Side-chain requirements of a nanobody modelled against 8-oxo-dGTP diphosphatase

A loop lysine, whose backbone offers a hydrogen bond beside a long, charged side chain, marks this site on the 8-oxo-dGTP diphosphatase of Alteromonadales. Nearby strands present leucines and aromatic rings. All structures here are computed, and every verdict on binding rests on a prediction of the interface rather than a measurement.

Target sequence: MQQQTISIAIVRNHHEQFLISRRQAGQHLAGKWEFPGGKVENGETTENAMIRELKEEVGLTAIDYQLFDALDFQYDELHLSLHFYLVTTFAYDAVAQEGQVIKWVSGAELTEYDFPKANMSVIRRLL

Starting nanobody, numbered sequentially along the chain: EVQLVESGGGVVQPGGSLRLSCVASRITVADSYMAWYRQTPGNQRDWLATIYILDDLSYADSVKGRFTVSRDNAKNTVYLQMNSLRPEDTALYYCRDEWDNYWGQGTLVTVSS

The variant Asp31Leu/Arg96Glu ranks better than the start and becomes the working design. In CDR1, Leu31 trades a salt bridge with target Lys39 for contact with target Leu78 and Leu80 and a backbone hydrogen bond to Gln4. In CDR3, Glu96 pairs with target Arg23, where the arginine had no lasting partner. Either the hydrophobic match or the charge reversal could explain the gain.

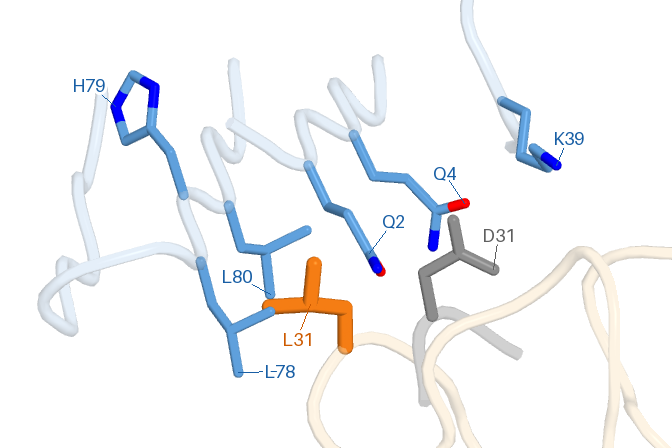
Asp31Leu, with the old side chain gray, the new one orange, and target residues including Gln4, Lys39, Leu78 and Leu80 blue. Throughout, dashed lines are the polar contacts of just the one model drawn; a bond that most other predictions lack is treated as absent in the text.

Thr28Leu/Leu31Phe leaves the ranking about level and is not kept. Phe31 spreads across target Gln2 to Gln4 and Leu78 to Leu80, while Leu28 still touches target Gln2 but loses the threonine's hydrogen bond to it. Broader CDR1 contact brings no net benefit here.

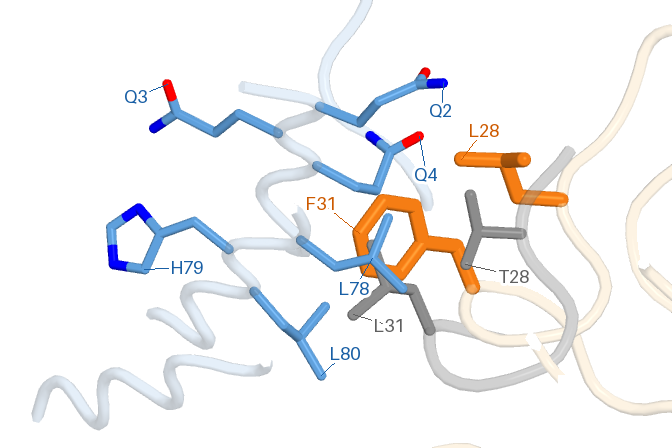
Leu31Phe and Thr28Leu beside target Gln2 to Gln4 and Leu78 to Leu80.

With Asp56Gln, in CDR2, the nanobody is less likely to bind, by the model. Glutamine preserves the hydrogen bond to the backbone of target Lys117 but loses the salt bridge with target Lys32, which suggests that negative charge matters between these lysines. Asp56 stays.

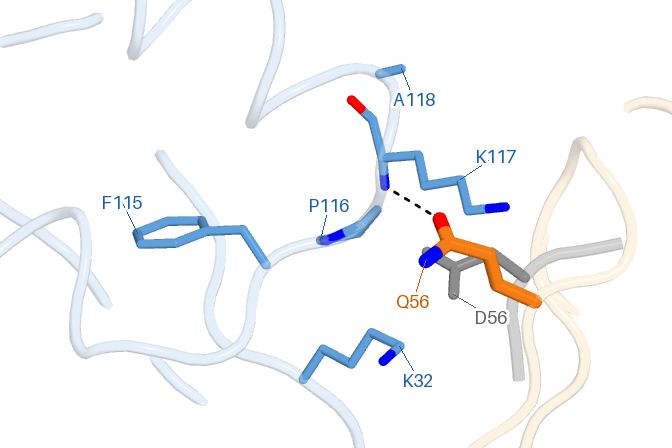
Asp56Gln with target Lys32, Pro116 and Lys117.

Ile53Phe, also in CDR2, ranks better and is carried forward. The isoleucine touches target Phe73, Leu80 and Ala118, whereas the ring lies against Leu80 and Leu82, and binder Ala30 gains a backbone hydrogen bond to target Tyr75. The larger side chain probably fills this hydrophobic strand surface more fully.

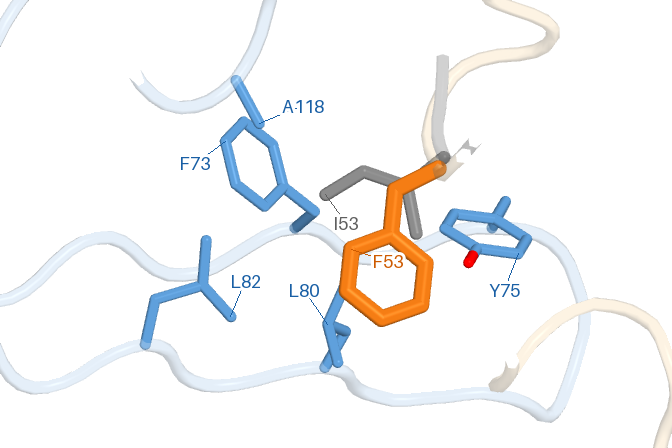
Ile53Phe among target Phe73, Tyr75, Leu80, Leu82 and Ala118.

Thr28Ile/Leu31Phe/Trp99Met/Asp100Ala is more likely to bind, by the model, and becomes the working design. Phe31 again extends to target Gln3 and His79, and Ile28 rests against target Gln2 and Leu78 without the threonine's hydrogen bond. In CDR3, Met99 retains the tryptophan's contacts with target Ile6 and Lys39 but not Gly38, while Ala100 gives up a salt bridge to Lys39. No single substitution can take the credit, particularly as Phe31 brings no gain when paired with Leu28.

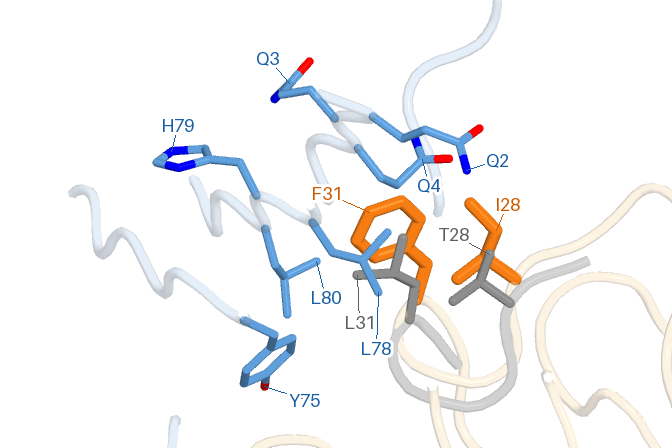
Leu31Phe and Thr28Ile with target Gln2 to Gln4, Tyr75 and Leu78 to Leu80.

Phe53Leu ranks far worse than this new working design. Leucine still meets target Leu80 and Leu82 but falls short of Ile6, which the ring now reaches. Hydrophobicity alone seems insufficient, in keeping with the earlier advantage of phenylalanine over isoleucine.

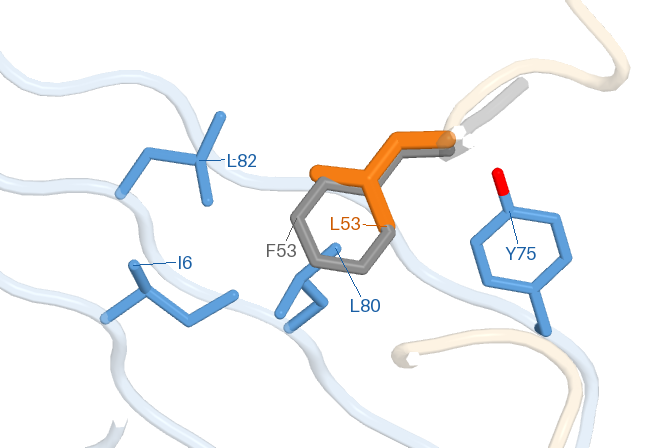
Phe53Leu near target Ile6, Tyr75, Leu80 and Leu82.

The pair Phe53Leu/Asp56Glu also ranks far worse. The model cannot place this variant reliably, so its contacts are unknown. Losing the ring from target Ile6, Leu80 and Leu82 may be enough to explain the drop, leaving the effect of the longer acid unresolved.

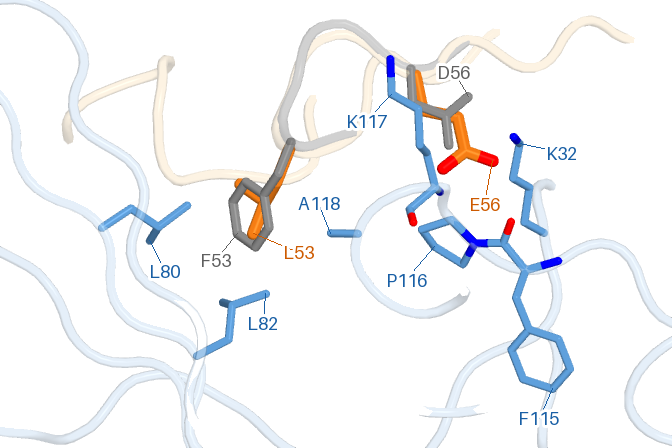
Phe53Leu/Asp56Glu laid onto the earlier design's pose, with target Lys32, Leu80, Leu82 and Lys117.

Phe31Thr makes predicted binding less likely. Threonine stays in touch with target Gln4, Leu78 and Leu80 but no longer reaches Gln2, Gln3 or His79. This isolated substitution suggests that a small polar side chain covers the two strands less well than the ring does.

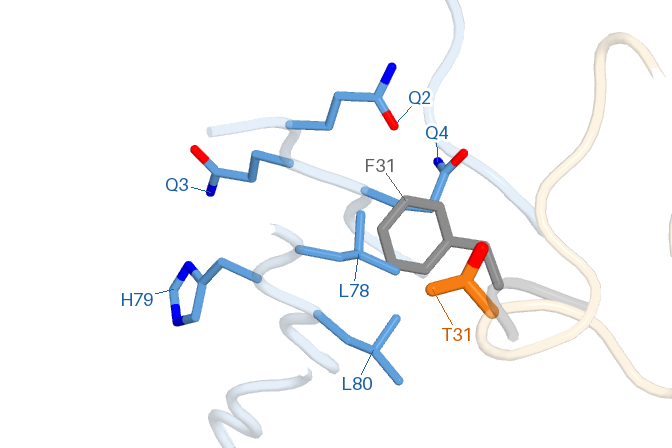
Phe31Thr against target Gln2 to Gln4 and Leu78 to Leu80.

Phe31Asn/Ser32Asp ranks worse, and Phe31 is retained. Both new residues engage target Lys39, Asn31 through a backbone hydrogen bond and Asp32 through a salt bridge where serine only grazed it. The ring's strand contacts disappear, as do those of binder Ile28 with target Leu78 and binder Phe53 with target Leu82. The polar gains apparently fail to repay the lost packing.

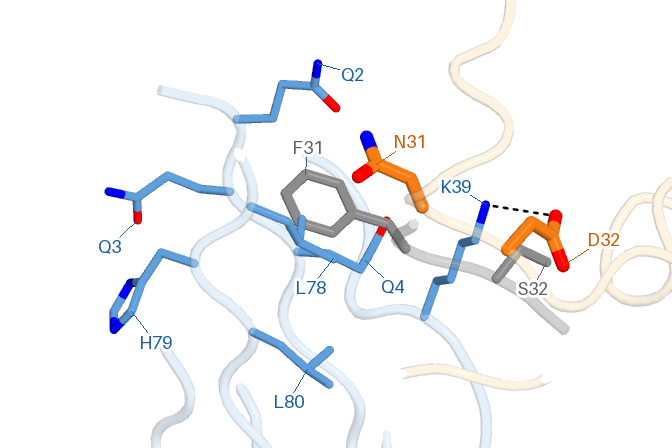
Phe31Asn/Ser32Asp with target Gln4, Lys39, Leu78 and Leu80.

The CDR2 variant Tyr52Phe/Leu54Ile/Asp56Phe/Leu57Phe is far less likely to bind, by the model, and has no dependable placement. It removes the hydroxyl and carboxylate from residues that bond to target Lys32 and Lys117 in the working design. That loss is a plausible cause, although the substitutions cannot be separated.

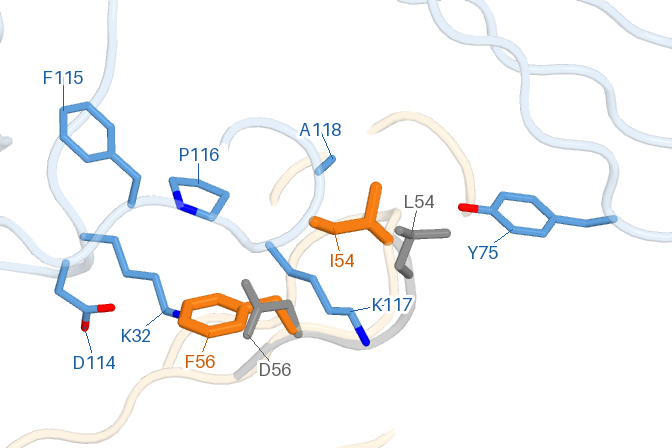
Leu54Ile and Asp56Phe laid onto the earlier design's pose, with target Lys32, Tyr75 and Asp114 to Ala118.

For Ala30Ser/Phe31His/Leu54Phe/Asp56Phe the ranking is far worse, and the modelled complex is too uncertain to read. In the working design, Ala30 lies against target Tyr75, Phe31 covers the strands and Leu54 meets target Phe73 and Ala118. Added polarity in CDR1, added bulk in CDR2 or loss of the binder's Asp56 charge could each contribute.

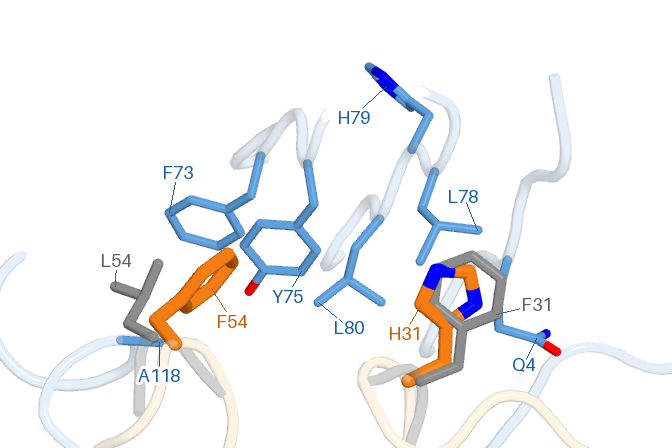
Phe31His and Leu54Phe laid onto the earlier design's pose, with target Phe73, Tyr75, Leu78 and Leu80.

Tyr33Leu/Tyr52Phe/Phe53Tyr/Glu98Lys ranks far worse, again without a trustworthy arrangement of the chains. Lys98 puts a positive charge where glutamate paired with target Arg23, and Tyr53 adds a hydroxyl to a ring that faced hydrophobic residues. Both seem unfavorable, but replacing the binder's two tyrosines could matter as much.

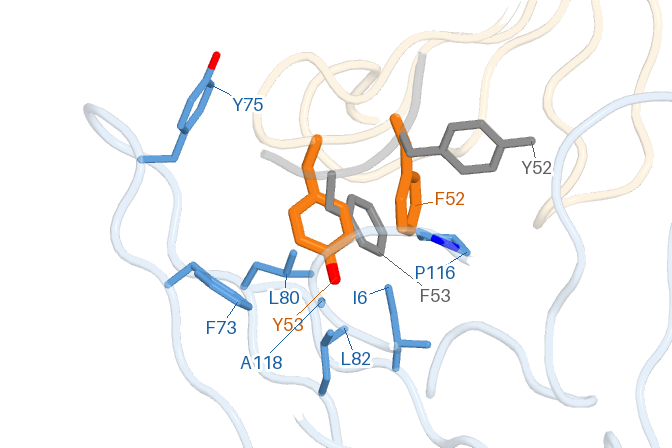
Phe53Tyr and Tyr52Phe with target Ile6, Leu80, Leu82 and Pro116.

Leu54Ile/Glu96Val ranks about the same, so the working design is unchanged. Ile54 keeps the leucine's contacts with target Phe73 and Ala118 and its backbone hydrogen bond to Tyr75, adding packing against Tyr75 and Lys117. Val96 loses the salt bridge to target Arg23, while binder Glu98 no longer sits close to the like charge of target Glu34. Either that bridge is dispensable or the other changes offset its loss.

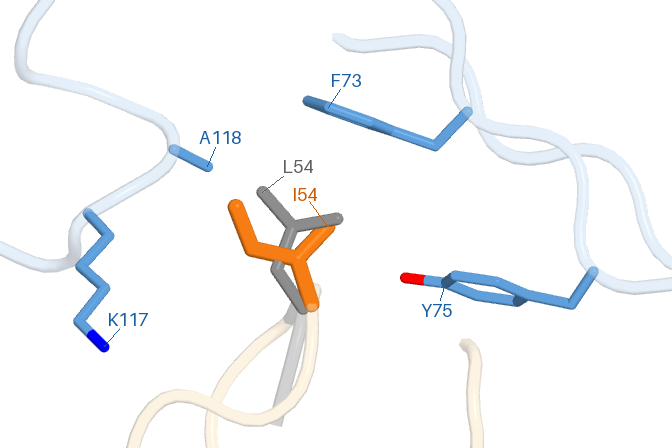
Leu54Ile among target Phe73, Tyr75, Lys117 and Ala118.

The model finds Ile28Thr/Phe31Tyr/Tyr52Ile/Asp97Tyr far less likely to bind. Thr28 and Tyr97 gain hydrogen bonds to target Gln2 and Lys39, respectively, but Tyr31 covers less of the strands, and Ile52 keeps target Pro116 while losing Lys32 altogether. Binder Phe53 and Met99 also leave target Ile6, so the damage may be spread across the interface.

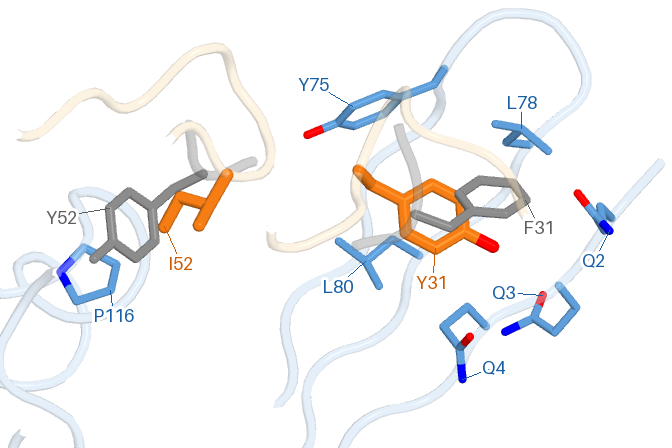
Phe31Tyr and Tyr52Ile, with the old binder laid onto the new pose, near target Gln4, Leu78, Leu80 and Pro116.

Tyr33Asp, in CDR1, ranks far worse. The tyrosine only brushes target Glu34 and Pro116, and the aspartate has no stable partner, so direct contacts explain little. Binder Phe31 loses target Gln2 to Gln4, hinting that the tyrosine supports the loop; an acid near target Glu34 may also be repelled.

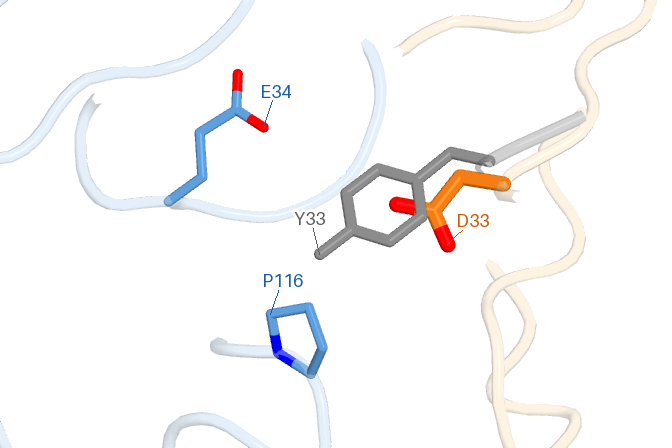
Tyr33Asp beside target Glu34 and Pro116.

On its own, Tyr52Phe ranks far worse. The ring still lies against target Lys32 and Pro116, but the hydrogen bond to the Lys32 backbone is gone. New contacts from binder Phe52 and Ser58 to target Gly31 do not compensate. Because only a hydroxyl is removed, its bond is the likeliest explanation.

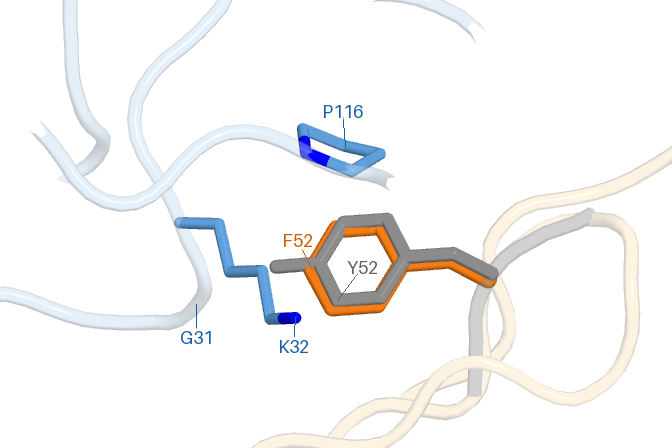
Tyr52Phe with target Gly31, Lys32 and Pro116.

Asp56Leu/Leu57Phe makes predicted binding far less likely and yields no reliable complex. Binder Leu57 only skims target Lys32, whereas Asp56 pairs with its charge and bonds to the target Lys117 backbone. Loss of the acid is the more probable cause, consistent with Asp56Gln, though an effect of Phe57 cannot be excluded.

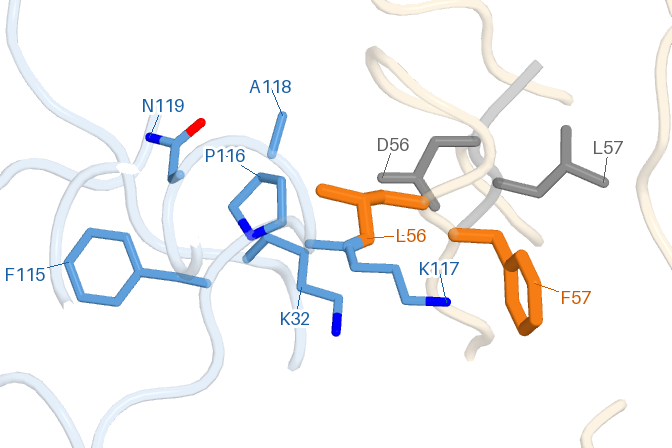
Asp56Leu/Leu57Phe near target Lys32 and Phe115 to Asn119.

The best design overall carries Thr28Ile/Asp31Phe/Ile53Phe/Arg96Glu/Trp99Met/Asp100Ala. It ranks far better than the start, and its interface is predicted with confidence.

Final sequence: EVQLVESGGGVVQPGGSLRLSCVASRIIVAFSYMAWYRQTPGNQRDWLATIYFLDDLSYADSVKGRFTVSRDNAKNTVYLQMNSLRPEDTALYYCEDEMANYWGQGTLVTVSS

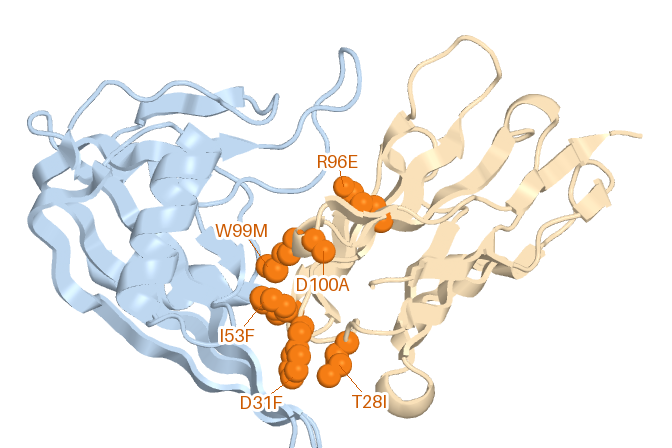
The whole final complex, with the target pale blue, the binder pale orange and the side chains that differ from the start as orange spheres.

Against this target, the predictions favor precise polar contacts at the loops combined with broad hydrophobic cover of the strands. At the loops, binder position 52 calls for tyrosine, whose hydroxyl meets the backbone of target Lys32, and position 56 for aspartate, between target Lys32 and Lys117. On the strands, phenylalanine is preferred to leucine or isoleucine at binder position 53, over target Ile6, Leu80 and Leu82. Binder position 31 suits a large hydrophobic residue against target Leu78 and Leu80, although phenylalanine is not shown to surpass leucine.

Binder Tyr33 is best retained despite its sparse contacts. The evidence is weaker for the binder's acids at 96 and 98, which face target Arg23, and for its nonpolar residues at 28, 54 and 99, since these change only in combination. The predictions argue against small polar residues at binder position 31, aspartate at 33, a smaller aliphatic side chain at 53, and removing either the hydroxyl at 52 or the charge at 56.